Interviewer: What is the target?

Designer: It is a DUF3617 domain-containing protein from Halomonas chromatireducens, possibly a single domain of it. The binder is a nanobody.

Interviewer: These are the starting sequences, each numbered sequentially rather than by an antibody scheme.

Target: MPFRSLLAATVLMLPLTAVAESPNIVPGQWQFTSTTSVEGDMPIPDQTESHQECIVQGDLDDADFQFLEVEEGCELLEHNVSADGVDYKMVCHADGGQADIDGRMDFLGERVEGSVNIQTDSPMGEMTMNTTIEGERLGDC

Nanobody: EVQLVESGGGVVQPGGSLRLSCVASRISFSFYFMAWYRQTPGNQRDWLATIFLFGSAGYADSVKGRFTVSRDNAKNTVYLQMNSLRPEDTALYYCRDLIFGYWGQGTLVTVSS

Predicted starting complex, target first:
């Protein structure tokens, strides 16, 4: 997914100081586990999912952890990005509906922890989705 | 804006199988949270299945064990594999974007002898 640069204010310049910091994530084989709860018009119990992936340094060099891509119809209300994590709030509007998104991810070297809360409101009703995320490095790929 | 297009519906005999597809017009993080519903005439749309961020899925009791949802992110597509179809599965099938609440236009499945 391509990301847009928000260095607009940019001015900026001393670009060396404005260069995105690398996330505090050690490359290797990772296991991610997330648990999602949904409140709304569907009677679905909490779902827990896990997957593994090999994260190489190139993935981290190419990642836009310093920038959150904002798709059309969305406005980034705030965000904080550093080597230690990201947090953000965003609102998206679409045909008669609105989604409020609140996300956080902590980069802890060989672990990550995070959550995403999504609240939607439309003429068809309200829905709240809460996802917690945990990641752990298992070793080398 | 996102557009959702379902396909793969048709006529099948009881016990048969179909695979439905839902193609999104563009990739967005919102497509990690997609759902399938169905509707018979005169009734509300019934939730069938939801597929989550990493591909895990939840199912309504009426389809558990017979239907499987999956995804192919390279194609912006979510699938519903329907096996052991019954006449009561006859319905208009919709996919839904859970973030923005968009619906597709639906694809018709008819199960009859």
């Amino acid at each position: 997914m391509p990301f847009r640069s928000l260095l607009a204010a940019t001015v900026l310049m001393l670009p060396l100081t404005a260069v995105a910091e690398s996330p505090n994530i050690v490359p290797g084989q990772w296991q991610f586990t997330s648990t999602t709860s949904v409140e709304g018009d569907m009677p679905i119990p909490d779902q827990t999912e896990s997957h593994q992936e090999c994260i190489v340094q190139g993935d981290l060099d190419d990642a836009d952890f310093q920038f959150l891509e904002v798709e059309e119809g969305c406005e980034l209300l705030e965000h904080n990005v550093s080597a230690d994590g990201v947090d953000y709030k965003m609102v998206c509007h679409a045909d008669g509906g609105q989604a409020d998104i609140d996300g956080r991810m902590d980069f802890l070297g060989e672990r990550v922890e995070g959550s995403v809360n999504i609240q939607t409101d439309s003429p068809m009703g309200e829905m709240t989705m809460n996802t917690t995320i945990e990641g752990e490095r298992l070793g080398d790929c | 804006e996102v557009q959702l297009v379902e396909s793969g519906g048709g006529v099948v005999q009881p016990g048969g199988s179909l695979r439905l597809s839902c193609v999104a017009s563009r990739i967005s993080f919102s497509f990690y949270f997609m759902a399938w519903y169905r509707q018979t005439p005169g009734n509300q749309r019934d939730w069938l299945a939801t597929i989550f961020l990493f591909g895990s899925a939840g199912y309504a009791d009426s389809v558990k064990g017979r239907f499987t949802v999956s995804r192919d992110n390279a194609k912006n597509t979510v699938y519903l594999q329907m096996n052991s179809l019954r006449p009561e599965d006859t319905a208009l099938y919709y996919c839904r974007d859970l973030i923005f609440g968009y619906w597709g236009q639906g694809t018709l499945v008819t199960v009859s002898s």

Where is the site?

Designer: It spans several target strands and loops, mixing greasy residues such as M42, I44 and M129 with acidic ones such as E49, E71 and D95. Initially, the binder's CDR1 reaches target E71, CDR2 lies along E49, and CDR3 meets A94 and D95. Every structure and outcome here is computed, and none is measured in a lab.

Interviewer: What does the binder substitution R26→L do in CDR1?

Designer: Computed binding goes up, and this candidate becomes the parent. Neither side chain holds a steady contact, so any benefit looks indirect. Elsewhere, binder V2 gains a backbone hydrogen bond to target D95, and the packing around target M42 and M127 rearranges.

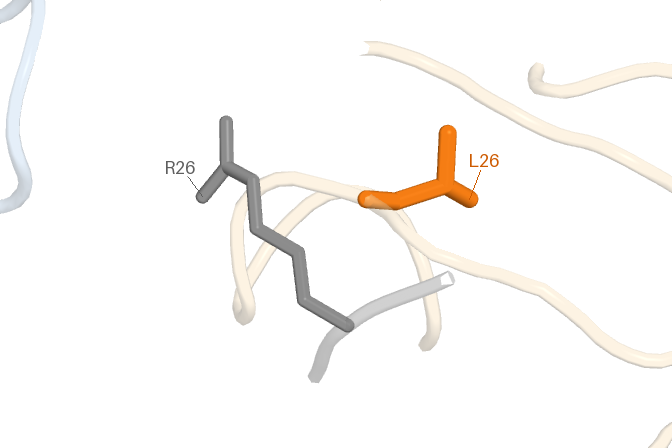
R26→L is shown with no target residue in range; in the close-ups, old side chains are gray, new ones orange and target residues blue. Only one of the repeated predictions is pictured each time, with dashes for its possible hydrogen bonds; some don't hold up in repeat predictions, and the text doesn't count them.

Interviewer: What about F52→N and S56→T in CDR2, with I99→D and Y102→L in CDR3?

Designer: That is a large predicted loss, with no reliable pose. In the parent, F52 rests on target T36 and Q47, S56 hydrogen-bonds to E49, I99 lies against I118 and M129, and Y102 bonds to the backbone around D95. Burying an aspartate or losing the tyrosine hydroxyl could each be costly, but their effects can't be separated.

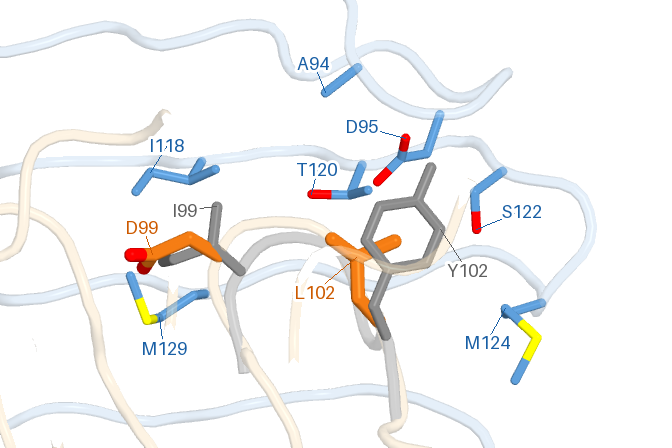
Y102→L and I99→D are shown with target A94, D95, I118, T120 and M129.

Interviewer: And F54→W in CDR2?

Designer: The predicted effect is negative. The phenylalanine touches target L6, E49 and H51 and makes a backbone hydrogen bond to E49. Tryptophan trades these for M1 and A9, perhaps because its larger ring can't sit in the same place.

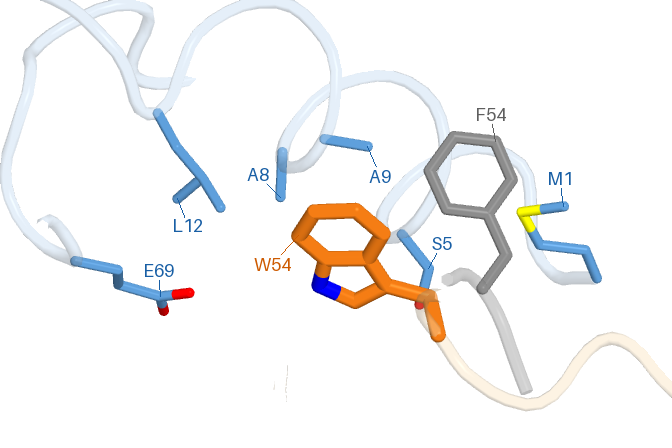
F54→W is shown with target M1, S5, A8 and A9.

Interviewer: How do I27→K and F33→L fare in CDR1?

Designer: Computed binding drops sharply. Lysine settles against target E71, which isoleucine only grazes, while leucine keeps target M129 but lets go of T36. The binder shifts, and its S28 loses its hydrogen bonds to E71. Either substitution could be responsible.

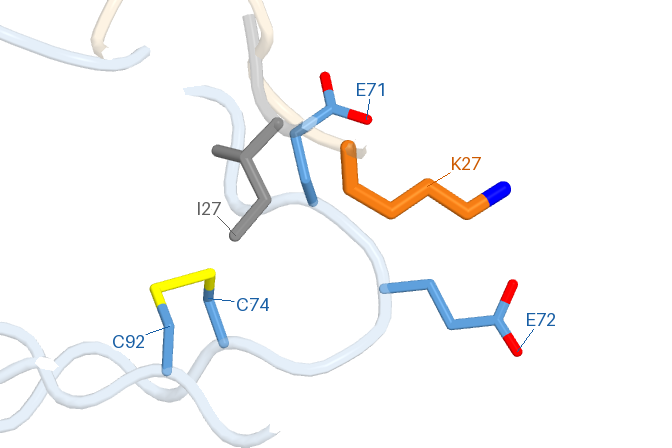
I27→K is shown with target E71, E72, C74 and C92.

Interviewer: Suppose L26→S comes with L53→V in CDR2?

Designer: The pair gives a predicted loss. L53 leans on target A9 and bonds through its backbone to E49, whereas the shorter valine just brushes M1. Position 26 still has no stable partner, though binder V2 loses its bond to target D95.

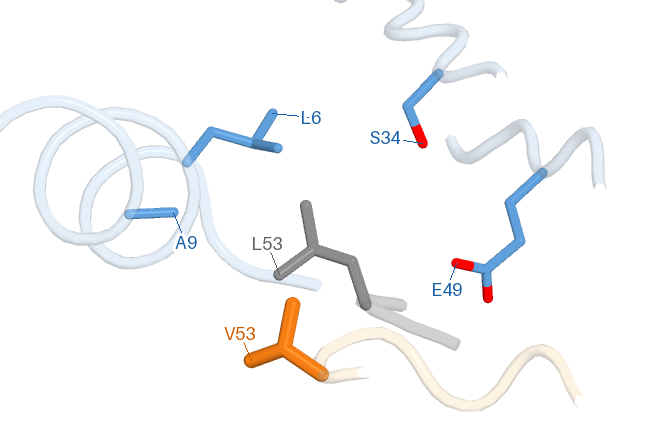
L53→V is shown with target L6, A9, S34 and E49.

Interviewer: And L53→F alone?

Designer: The predicted effect is strongly negative, and no dependable pose emerges. A rigid ring may not fit where leucine meets target A9 and E49.

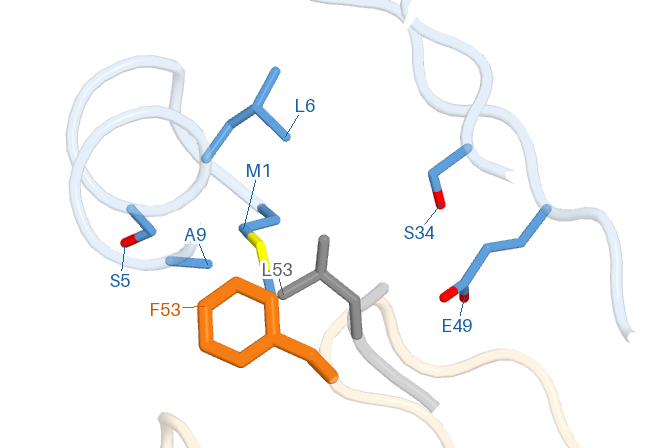
L53→F is shown with target M1, L6, A9 and E49.

Interviewer: What happens with F54→A and G58→N in CDR2?

Designer: They bring a predicted gain and make the new parent. Alanine gives up the ring's contacts with target L6, E49 and H51. Where glycine only skims target Q47, asparagine lies against it and hydrogen-bonds to the T48 backbone. Binder T50 also gains a bond to Q47. Polar pairing along this strand plausibly helps, though neither substitution is isolated.

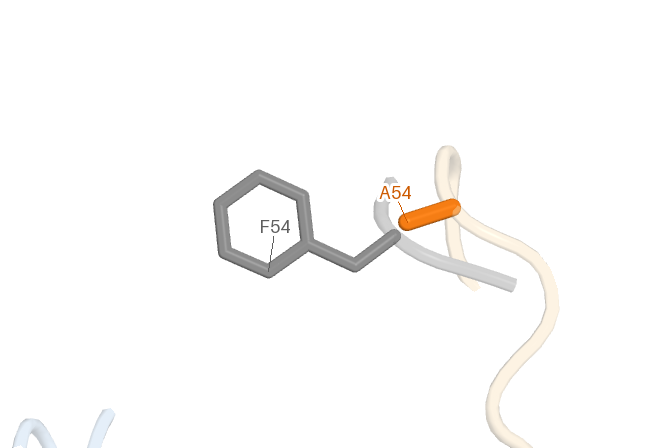
F54→A is shown with no target residue near enough to draw.

Interviewer: What of F52→Y with Y102→R?

Designer: Computed binding falls steeply, with no trustworthy pose. In the parent, F52 covers target Q47 and E49, while Y102 touches M124 and bonds to the D95 backbone. The added hydroxyl may crowd the strand, or arginine may be a poor stand-in for a flat ring.

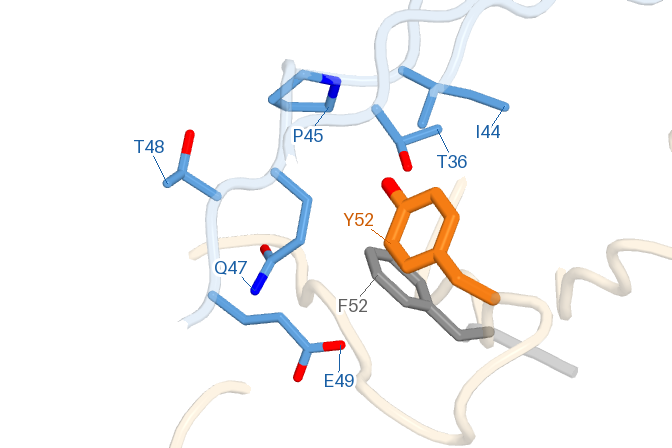
F52→Y is shown with target T36, I44, Q47 and E49.

Interviewer: How about N58→Y with F100→W in CDR3?

Designer: A large predicted loss follows. Tyrosine stays on target Q47 but lacks asparagine's bond to T48. Tryptophan keeps the phenylalanine's contacts, including target A94, A99 and T120, and adds C92, yet binder V2 and Y102 lose their hold on D95. The lost polar contacts may outweigh the added surface.

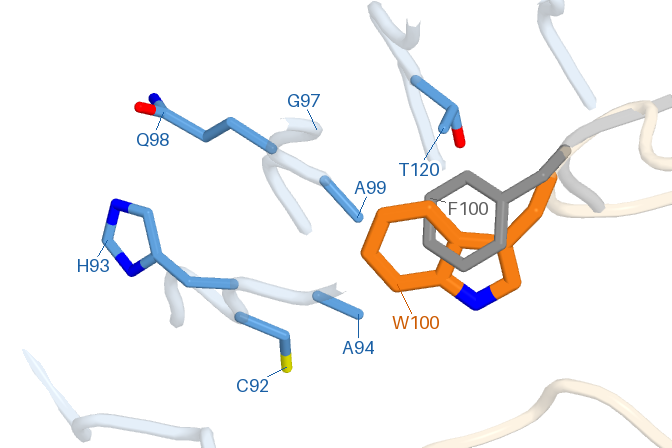
F100→W is shown with target C92, A94, G97, A99 and T120.

Interviewer: Target E49 is acidic. What does S56→K do beside it?

Designer: The predicted effect is heavily negative, and the pose becomes uncertain. Serine fits against E49 and hydrogen-bonds to it. That close arrangement probably can't accommodate a long lysine, despite the opposite charge.

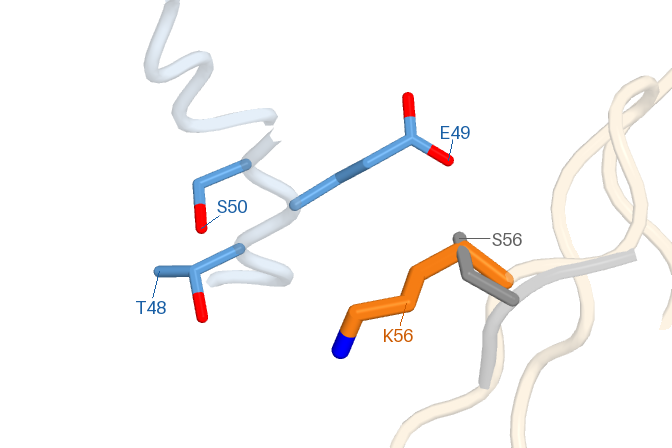
S56→K is shown with target T48, E49 and S50.

Interviewer: And S28→W in CDR1?

Designer: Computed binding goes far down. Serine hardly reaches target E71, while tryptophan spreads over E71 to C74, C92 and A94. Meanwhile, binder T50 loses its bond to target Q47, so making room for the ring may disturb the fit elsewhere.

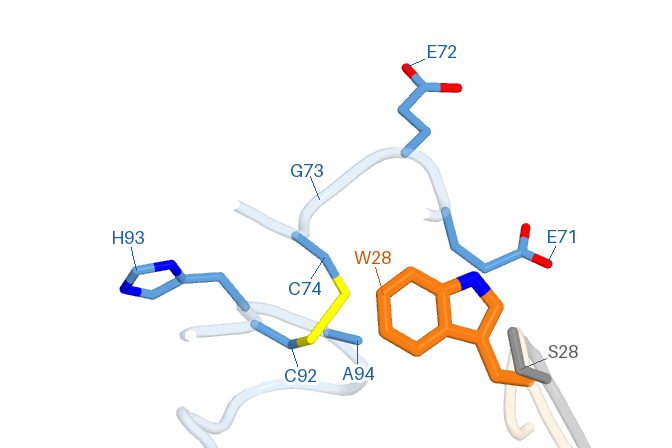
S28→W is shown with target E71, E72, C74, C92 and A94.

Interviewer: What does F100→N give?

Designer: It gives a large predicted loss and no convincing pose. Phenylalanine nestles among target A94, G97, Q98, A99 and T120, with its backbone bonded to S122. A small polar amide likely leaves that space poorly filled.

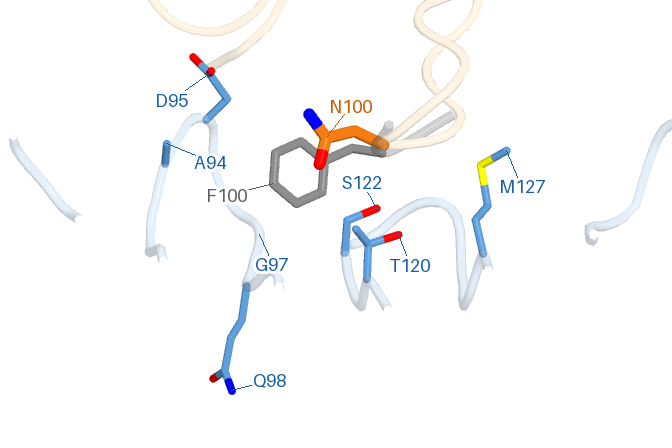
F100→N is shown with target A94, G97, Q98, T120 and S122.

Interviewer: And F52→N by itself?

Designer: The predicted effect is strongly negative. Asparagine hydrogen-bonds to target E49, but the ring's packing on Q47 and E49 disappears, as does that of binder S56 on E49. In this parent, the new bond apparently can't make up for them.

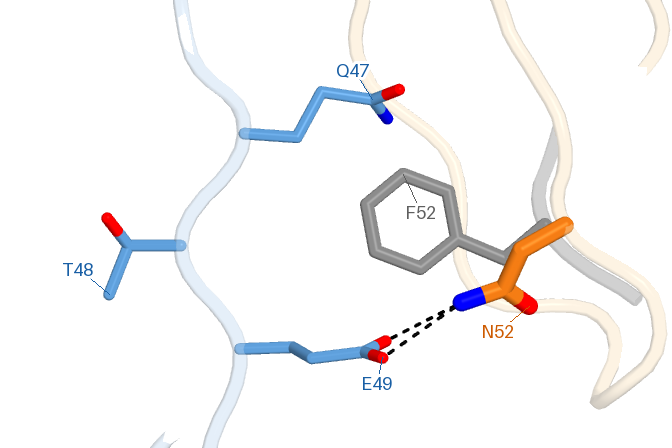
F52→N is shown with target Q47, T48 and E49.

Interviewer: How do L26→N and F31→V do in CDR1?

Designer: Computed binding goes down. Neither position has a lasting contact before or after, so the cause is unclear. Some packing appears elsewhere, but binder T50 again loses its bond to target Q47.

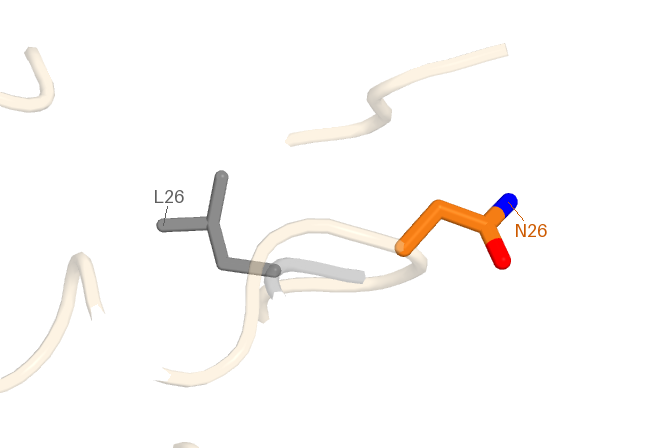
L26→N is shown with no target residue within drawing range.

Interviewer: What about F33→W in CDR1?

Designer: It is a predicted gain, and the candidate becomes the parent. Tryptophan keeps target T36 but loses M129, while binder F31 picks up target E71 and binder L98 picks up I44. Other contacts with target M42 and E49 fade. The larger ring may reseat the loops favorably, since its own contacts don't explain the gain.

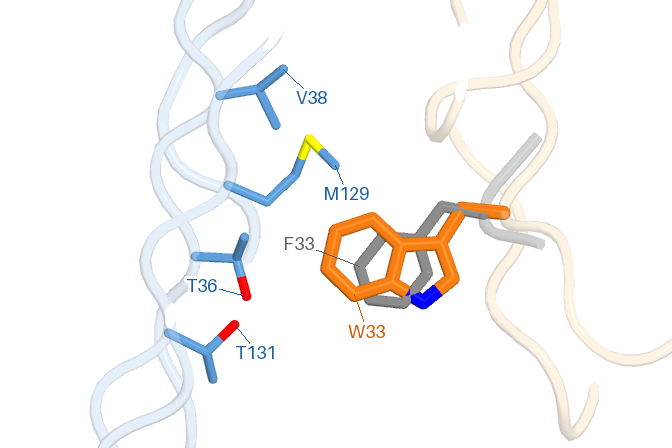
F33→W is shown with target T36, V38, M129 and T131.

Interviewer: Take Y32→F in CDR1 and S56→E in CDR2, with R96→K and G101→R in CDR3.

Designer: Together they cause a large predicted loss. Phenylalanine lacks tyrosine's hydrogen bond to target D95, and glutamate replaces serine's bond to E49 with acid against acid. Lysine drops the salt bridge to target D41. R101 forms its own bridge there and bonds to the M124 and E126 backbone, far more than glycine offers. Still, the pose moves, and binder I27 leaves target D95.

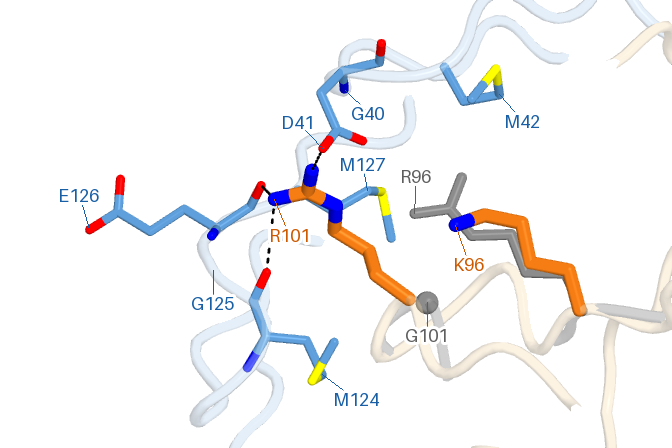
G101→R and R96→K are shown with target D41, M124, E126 and M127.

Interviewer: And F52→H?

Designer: Computed binding declines steeply, leaving no credible pose. Histidine is aromatic, but it may be too small and polar to replace phenylalanine over target Q47 and E49 in this parent.

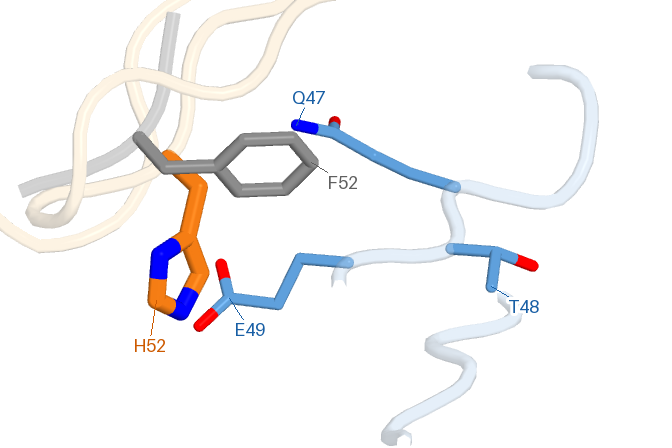
F52→H is shown with target Q47, T48 and E49.

Interviewer: What about S30→R in CDR1, with F52→N, L53→Q and A57→T in CDR2?

Designer: The predicted effect is positive, so this becomes the parent. Arginine forms a salt bridge with target E71, where serine has no partner. Position 52 gives up its packing on target Q47 and E49, and positions 53 and 57 remain without steady contacts. Binder W33, Y37 and S56 gain target M129, I44 and E49, respectively. The salt bridge is a plausible contributor, but it isn't isolated. Since F52→N alone is a large predicted loss in an earlier parent, its effect seems to depend on its surroundings.

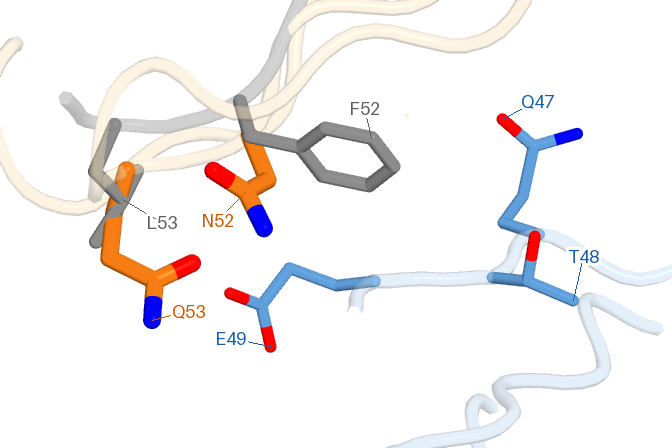
F52→N and L53→Q are shown with target Q47, T48 and E49.

Interviewer: Which design is best overall?

Designer: That last candidate, with a confidently modelled interface and a large predicted gain over the start. It carries R26→L, S30→R, F33→W, F52→N, L53→Q, F54→A, A57→T and G58→N.

Final nanobody: EVQLVESGGGVVQPGGSLRLSCVASLISFRFYWMAWYRQTPGNQRDWLATINQAGSTNYADSVKGRFTVSRDNAKNTVYLQMNSLRPEDTALYYCRDLIFGYWGQGTLVTVSS

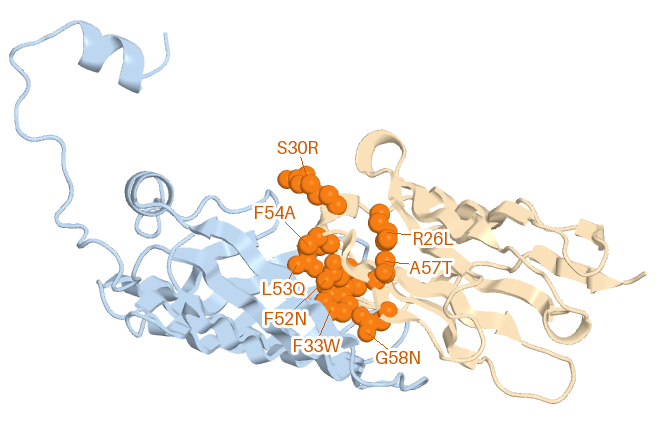
The final complex shows the target in pale blue, the binder in pale orange, and side chains that differ from the start as orange spheres.

Interviewer: So what does this target want from a binder?

Designer: The predictions favor a nonpolar core with well-placed polar contacts around it. Binder F100 fills the space by target A99 and T120, W33 covers T36 and M129, and I99 also meets M129. Framework Y37, W47 and W103 cover the target's M42 to P45 loop.

Along target Q47 to E49, they favor compact polar side chains at binder T50, S56 and N58. In the best design, binder R30 and R96 pair with target E71 and D41, while Y32, Y102 and the I27 backbone hydrogen-bond around target D95.

They disfavor bulky rings at binder positions 28, 53 and 54, lysine at 56, a small polar residue at 100, and replacing F52 on its own. Extra contact or an opposite charge seems to help only when the rest of the interface stays well seated.